Interface mutations in a nanobody modelled against a BEACH domain-containing protein

The starting design is a 114-residue nanobody that lies against strands of a BEACH domain-containing protein and a neighbouring helix.

Target sequence: MQTLTDNRLDFHQKLEFVWDETFLTGKTYFQPPSNIKLEYPCMVYEPSGIENRNADNEPYRRNFRYSVKVISKSPLHPVIDRLLNFKYCTYDRHYVADGLNHDVFTIYN

Starting nanobody: QVQLVETGGGLVQPGGSLRLSCTASGFTFKNKVETWYRQAPGKQRELVAVIPNNGDSTNYTDSVRGRFTISRDNTKNMVYLQMNSLKPEDTAVYYCNVVGNNSWGQGTQVTVSS

Predicted structure:
């Protein structure tokens, strides 16, 4: 059974691969302190829960839930399309703050 | 197993309007349509619009913002793309999709020509 720390590090590497896969430069931040100046474009993520998934139809599994935010000057940054291809992903919302597009996802790992 | 049906395409003059419709069927954990894409001849498929599962805050590529509206009908399990003020550059095959799905429907052809 994977620990929360092991799962988060695995998930971080998957998000880093999204930048590599799209041949784009961006930053991945885990729960950055509010006083840090973010570099854009970026993905900011935080844990949002743990739940058992589909015990009746699939092997028992613990799934770690993350809230992932893509922040960029572009309204549909190419990373968004890549995140939409994650198997256990939902698109939650888009908003603009401080002239930057925010696209928010829930992703299980 | 997900099957996607796009309808509503056609030939229209510049400045015209079309309303595309999409349904998804088949067994899946996630069969709610959340996206519209388009593919023009000789170009790669591009993401055009995204609607959240609850429908509140949509996003669009810049070239269609203000002209296209993605919407959802909860009672019919359908997603729509209202396309207004159509331009020749909107000519493409339009596809809908469900998040996490790698298979595509036939699409619906939209042709904007005088």
């Amino acid at each position: 059974m994977q620990t929360l720390t092991d799962n988060r590090l695995d998930f971080h590497q998957k998000l880093e691969f999204v930048w590599d896969e799209t041949f784009l430069t961006g930053k991945t931040y885990f729960q950055p302190p509010s006083n840090i100046k973010l570099e854009y474009p970026c993905m900011v993520y935080e844990p949002s829960g743990i739940e058992n998934r589909n015990a009746d139809n699939e092997p028992y599994r613990r799934n770690f839930r993350y809230s992932v935010k893509v922040i960029s000057k572009s309204p549909l940054h190419p990373v968004i399309d890549r995140l939409l291809n994650f198997k256990y992903c939902t698109y939650d919302r888009h908003y603009v703050a401080d002239g930057l597009n925010h696209d928010v996802f829930t992703i299980y790992n | 197993q997900v099957q996607l049906v796009e309808t509503g395409g056609g030939l229209v003059q510049p400045g015209g309007s079309l309303r595309l419709s999409c349904t998804a069927s088949g067994f899946t954990f996630k069969n709610k349509v959340e996206t519209w894409y388009r593919q023009a001849p000789g170009k790669q498929r591009e993401l055009v619009a995204v609607i959240p599962n609850n429908g509140d805050s949509t996003n669009y590529t810049d070239s269609v913002r203000g002209r296209f509206t993605i919407s959802r009908d909860n009672t019919k399990n359908m997603v729509y793309l209202q396309m207004n003020s159509l331009k020749p550059e909107d000519t493409a095959v339009y596809y809908c999709n469900v998040v996490g799905n790698n298979s595509w429907g036939q699409g619906t052809q939209v042709t904007v020509s005088s």

Numbering is sequential along each chain and follows no antibody scheme. The nanobody's CDR2 runs along target strand residues Y91 to H94, while CDR3 meets target L84 and C89. In the framework, Y37 hydrogen-bonds to target D81 and L47 rests against target L76 and L84. All structures and effects are computed, and none has been confirmed by experiment. Each mutant is a nanobody variant compared with the parent, the best design up to that point.

The first mutation is P to M at position 52, where the CDR2 proline touches target Y91 and D92. Predicted affinity decreases sharply, and no reliable complex emerges. A long side chain probably lacks room this close to the strand.

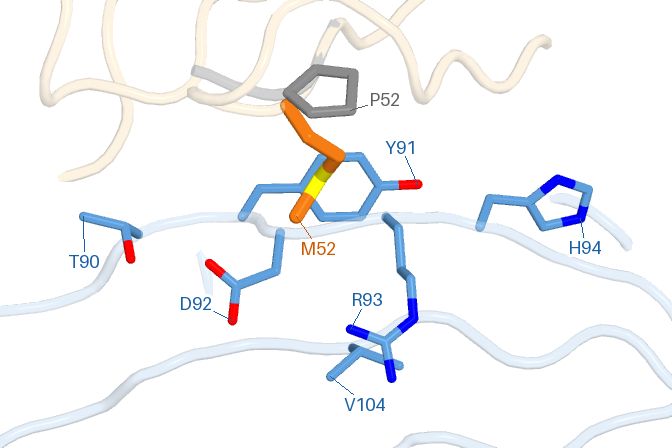
P to M at position 52, overlaid on the parent's pose near target Y91 and D92, with the old side chain gray, the new one orange and target residues blue. Only one of the repeated predictions is pictured each time, with dashes for its possible hydrogen bonds; only those that persist from model to model count as bonds in the text.

V to M at position 50 replaces a CDR2 valine that contacts only target Y91. Predicted affinity is essentially unchanged, and the mutation is set aside. Methionine reaches a hydrophobic patch of target L76, I80, L84, Y91 and F105, but the extra contacts bring no evident gain.

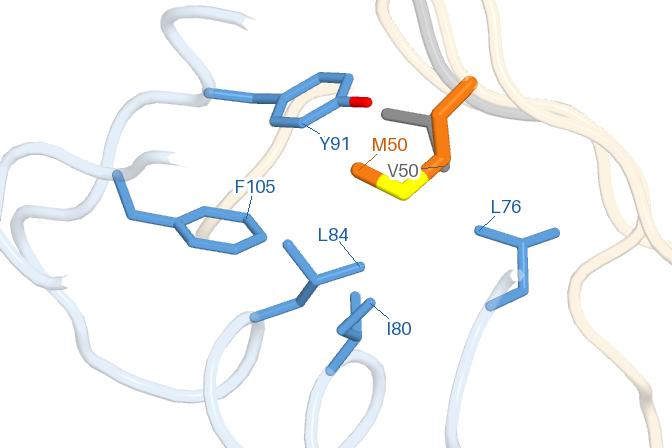
V to M at position 50, with target L76, I80, L84, Y91 and F105.

G to T at position 100 alters a CDR3 glycine whose backbone hydrogen-bonds to that of target L84. The mutant is predicted to bind far worse and has no dependable placement. A branched side chain may obstruct the close approach of the two backbones.

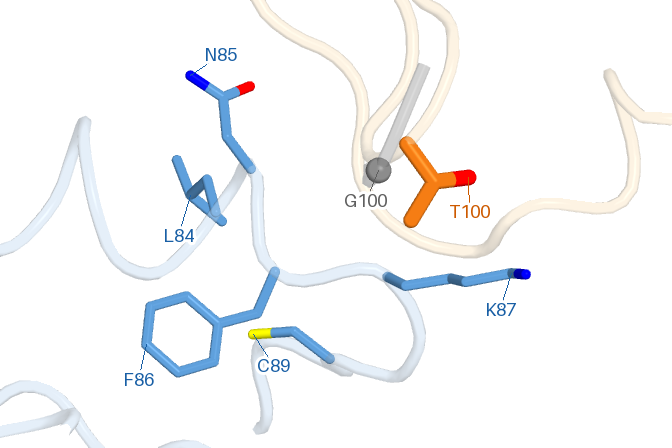
G to T at position 100, beside target L84, N85 and F86.

The same glycine, with its bond to target L84, is next changed from G to A at position 100. This is predicted to weaken binding, and the pose is again uncertain. Even a methyl group seems unwelcome, suggesting tight space or a backbone shape that favors glycine.

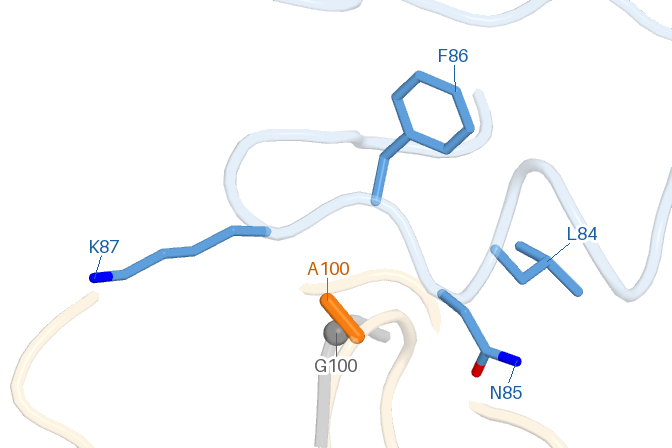
G to A at position 100, overlaid on the parent's pose near target L84 to K87.

I to R at position 51 changes a CDR2 residue that only grazes target Y91. Predicted affinity increases, and this mutant becomes the parent. Arginine makes hardly any contact itself, but the pose shifts. Nanobody V33 meets target Y91, N54 pairs with the target D92 backbone and N59 bonds to target Y91, while the links from V99 to target C89 and G100 to target L84 disappear. The benefit therefore appears indirect.

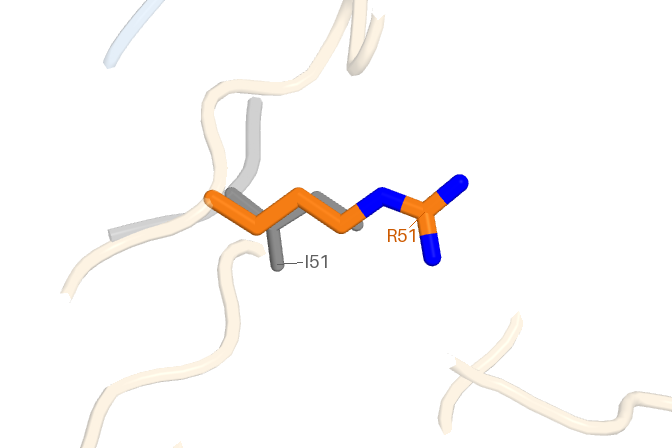
I to R at position 51, with no target residue near enough to draw.

V to P at position 99 affects a CDR3 valine resting against target L84. The mutant is predicted to bind about as well as the parent, which is retained. Proline preserves the nonpolar contact, although the new hydrogen bonds from nanobody N54 and N59 are lost.

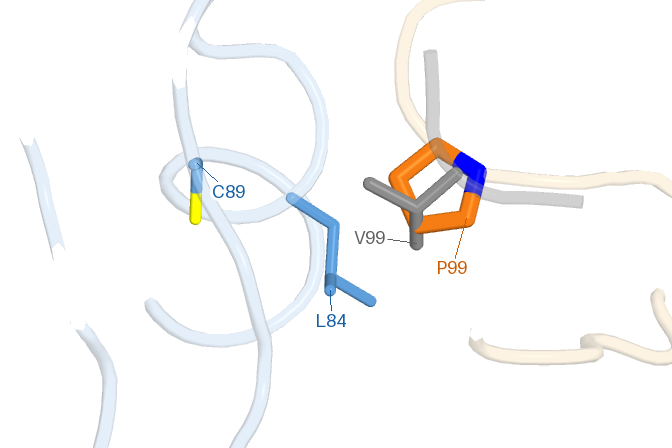
V to P at position 99, with target L84 and C89.

One mutant combines V to I at position 33, S to Y at position 57 and N to D at position 59. The valine touches target Y91, the serine touches target H94, and the asparagine bonds to target Y91, H94 and D103. Predicted affinity decreases steeply, leaving no credible pose. Aspartate could repel target D103 and tyrosine could crowd the strand, but their effects are not separated.

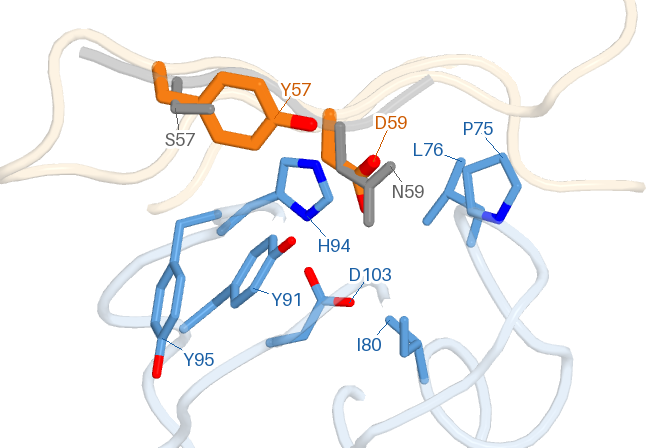
N to D at position 59 and S to Y at position 57, overlaid on the parent's pose near target H94 and D103.

P to S at position 52 replaces a proline that now contacts target Y91 and R93. The mutant is predicted to bind better and is carried forward. Serine lies against target Y91 and D92, and nanobody S57 gains contact with target R93, although N53, N54 and N59 each lose a hydrogen bond. A small, less rigid residue may let the loop settle more comfortably.

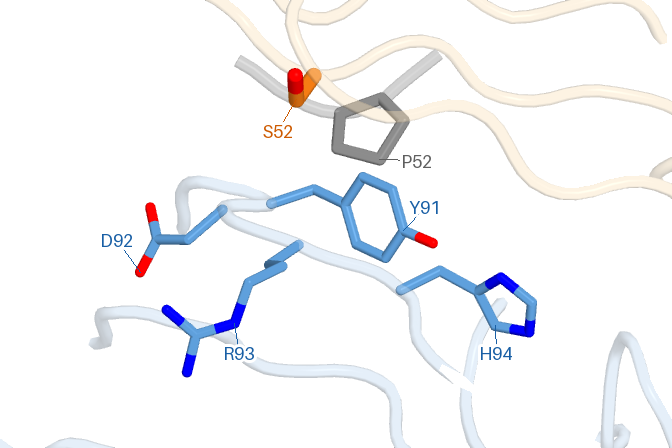
P to S at position 52, alongside target Y91 to H94.

R to F at position 51, N to Y at position 53 and T to G at position 58 are made together. The first two residues brush target Y91, and the third brushes target H94. The combination is predicted to weaken binding greatly, and the nanobody cannot be placed with certainty. Such marginal contacts do not explain the loss, which may arise from altered CDR2 shape.

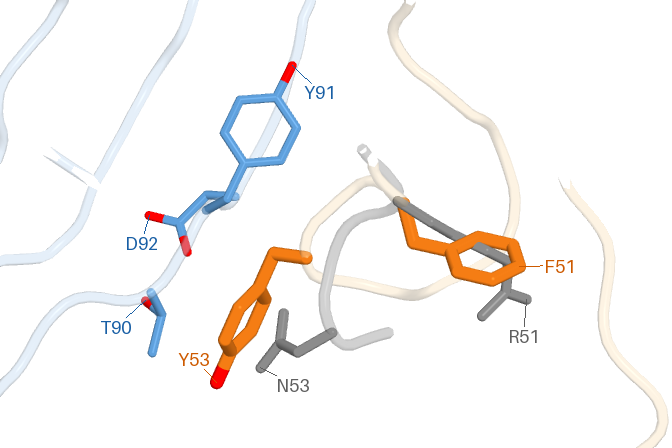
N to Y at position 53 and R to F at position 51, overlaid on the parent's pose near target T90 to D92.

S to R at position 52 exchanges the serine lying against target Y91 and D92. The mutant is predicted to bind much worse, with no well-defined complex. Arginine might in principle pair with target D92, but, as with methionine, its length probably cannot be accommodated.

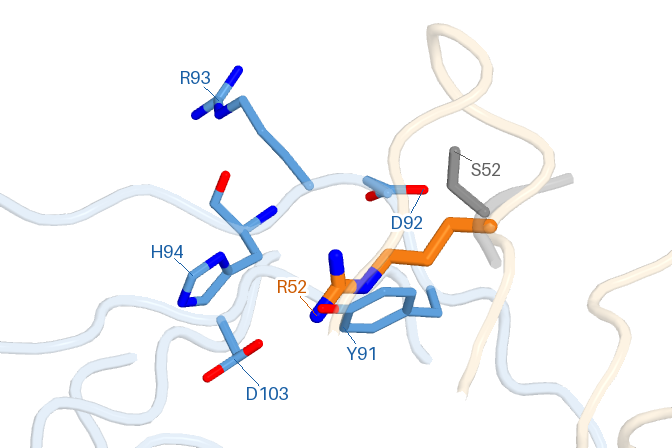
S to R at position 52, overlaid on the parent's pose near target Y91, D92 and R93.

The next mutant carries V to M at position 50, R back to I at position 51 and V to P at position 99. Beforehand, residue 50 contacts target Y91, residue 51 skims it, and residue 99 contacts target L84. Predicted affinity increases greatly, and all three mutations pass into the new parent. M50 reaches the hydrophobic patch, and P99 spans target L84 and C89. CDR1 also engages, with F29 against target Y88, N31 bonded to the target K87 backbone and E34 against target T90. M50 and P99 were each neutral in earlier parents, so the gain probably depends on the combination or on the serine now at position 52.

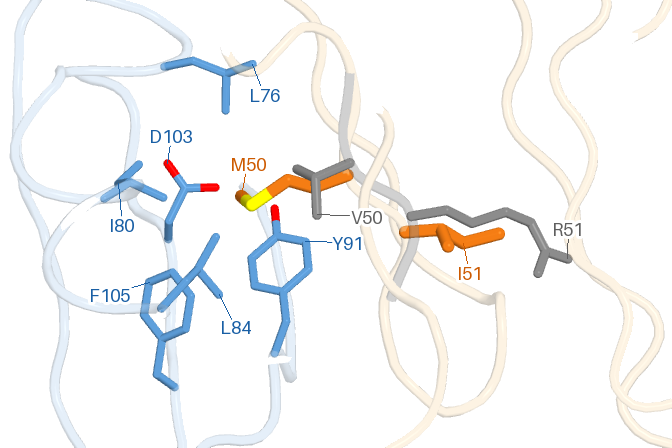
V to M at position 50 and R to I at position 51, with target L76, I80, L84, Y91 and F105.

E to N at position 34 shortens a CDR1 residue that touches target T90 and Y91 and bonds to the backbone of the latter. Predicted affinity holds roughly steady, and the parent stays. Asparagine scarcely reaches target Y91, and the F29 and N31 contacts vanish, suggesting that these CDR1 interactions are dispensable.

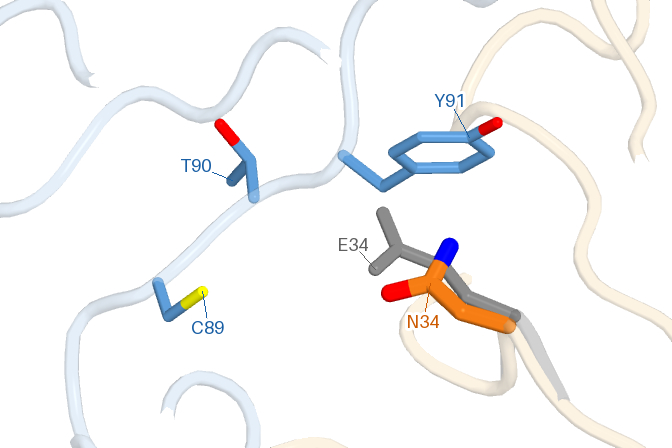
E to N at position 34, with target C89, T90 and Y91.

S to Y at position 52, S to Y at position 57 and N to L at position 59 are introduced together. S52 contacts target Y91 and D92, S57 bonds to the target H94 backbone, and N59 bonds to target P75, H94 and D103. A large decrease in affinity is predicted, without a trustworthy pose. Added bulk and lost hydrogen-bonding groups are both plausible causes.

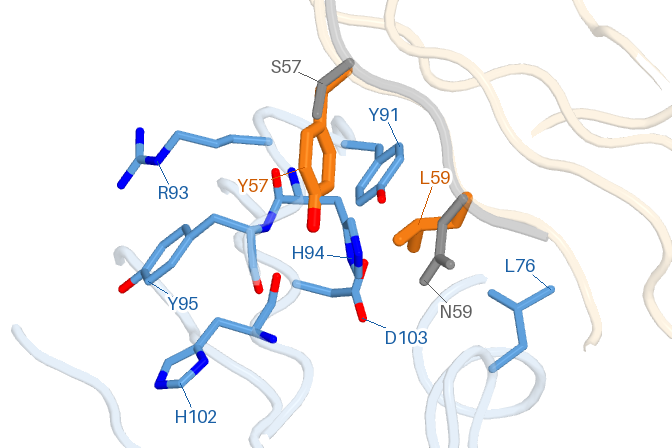
N to L at position 59 and S to Y at position 57, overlaid on the parent's pose near target R93, H94 and D103.

S to L at position 57, made alone, replaces the serine that touches target R93 and bonds to the target H94 backbone. This is predicted to weaken binding severely, and the binding mode becomes unclear. Leucine has no hydroxyl to offer the strand and may also fit poorly.

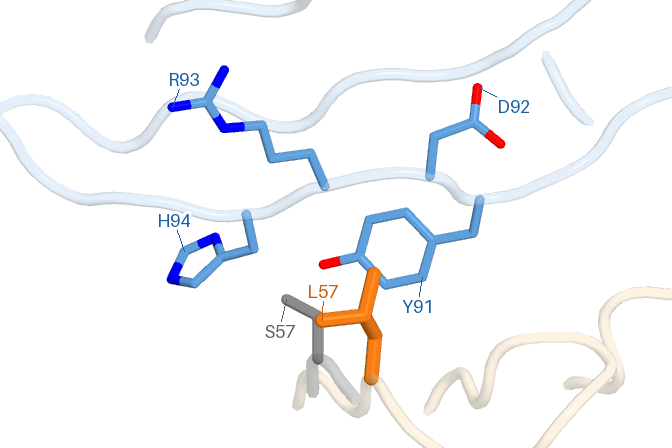
S to L at position 57, beside target Y91 to H94.

N to Y at position 59 changes the asparagine that touches target L76 and bonds to target P75, H94 and D103. Predicted affinity decreases drastically, and no convincing pose remains. A compact amide can both donate and accept hydrogen bonds, and the long aromatic side chain probably cannot reproduce its geometry.

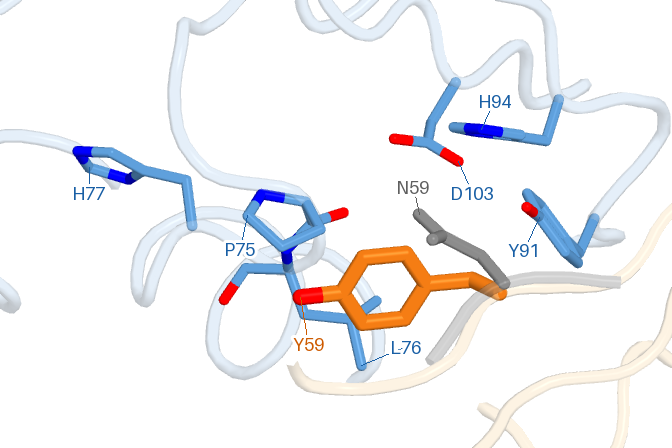
N to Y at position 59, overlaid on the parent's pose near target P75, H94 and D103.

F to N at position 27 concerns a CDR1 residue with no consistent target contact. Predicted binding is about the same, so phenylalanine is kept. Asparagine also stays out of the interface, which likely explains the tolerance, although nanobody S52 loses contact with target Y91.

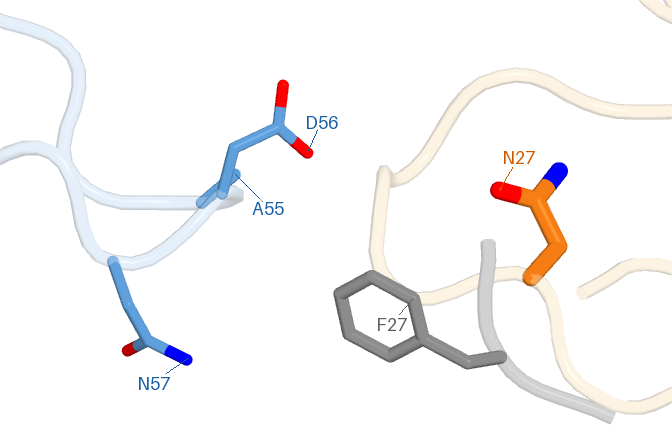
F to N at position 27, with target A55, D56 and N57.

Another mutant joins I to E at position 51, S to N at position 52 and S to M at position 57. The isoleucine grazes target Y91, S52 touches target Y91 and D92, and S57 bonds to target H94. It is predicted to bind worse. Glutamate makes no lasting contact, N52 keeps only target Y91, and M57 stretches along target Y91 to H94 without the hydrogen bond. Nanobody V33 gains contacts while F29 and N31 lose theirs. Broader packing may not compensate for the lost bonds, though no single mutation can be blamed.

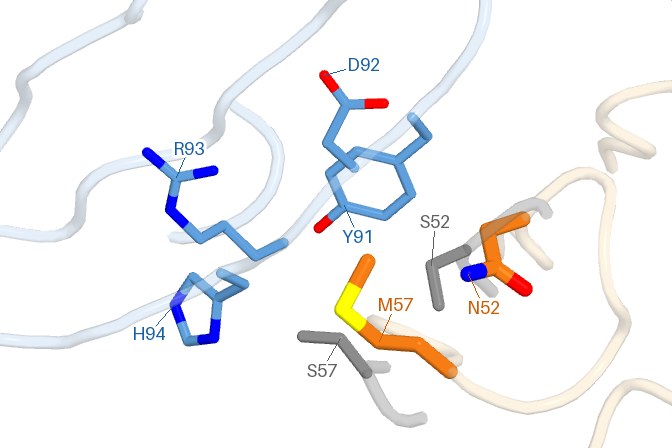
S to M at position 57 and S to N at position 52, with target Y91 to H94.

E to M at position 34, S to T at position 57 and G to V at position 100 are combined. The original residues bond, respectively, to the backbones of target Y91, of H94, and of L84 and F86. The mutant is predicted to bind far worse. M34 disengages, T57 bonds to the target D92 backbone instead, and V100 only brushes target N85. The earlier glycine substitutions make V100 a likely contributor, but it is not isolated here.

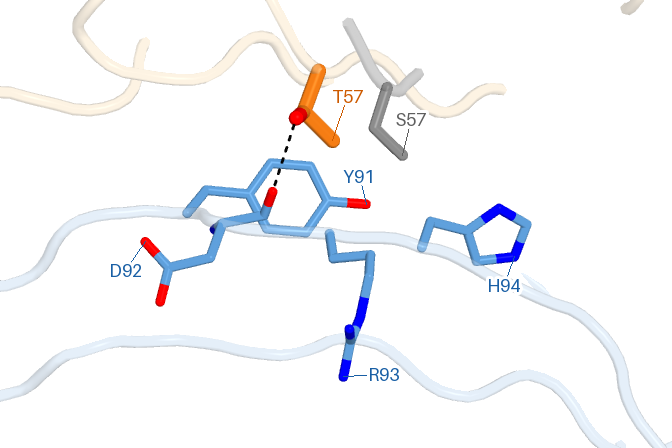
S to T at position 57, with target Y91 to H94.

The best design overall differs from the start by V to M at position 50, P to S at position 52 and V to P at position 99. It is predicted to bind far better, with a confidently modelled interface.

Final nanobody: QVQLVETGGGLVQPGGSLRLSCTASGFTFKNKVETWYRQAPGKQRELVAMISNNGDSTNYTDSVRGRFTISRDNTKNMVYLQMNSLKPEDTAVYYCNVPGNNSWGQGTQVTVSS

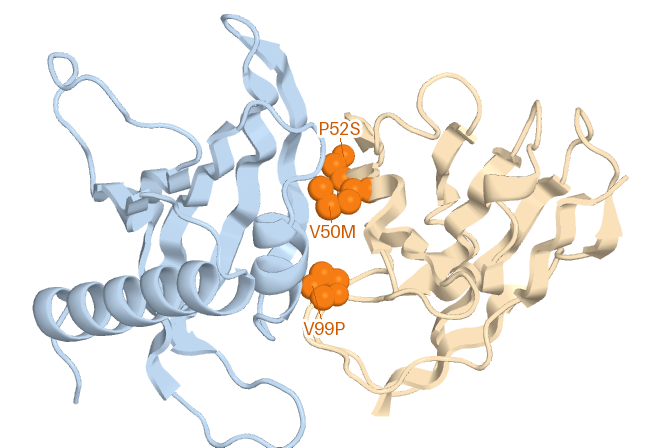
The final complex, with the target pale blue, the nanobody pale orange and side chains that differ from the start as orange spheres.

Against this target, the predictions favor a hydrophobic core bordered by small, closely fitted residues. Nanobody M50 reaches target L76, I80, L84, Y91 and F105, and P99 covers target L84 and C89, although they appear in a better design only together, alongside I51 and S52. Along the target strand from Y91 to H94, the predictions favor serine at positions 52 and 57, with asparagine at position 59 bonding to target P75, H94 and D103. Glycine is preferred at position 100, where its backbone meets target L84 and F86. Framework Y37 and L47 retain contacts with target D81 and L76 but are untested, while positions 27 and 34 tolerate asparagine. The changes to avoid are long or bulky side chains at positions 52, 57 and 59, loss of the hydrogen-bonding groups at 57 and 59, and any added side chain at position 100.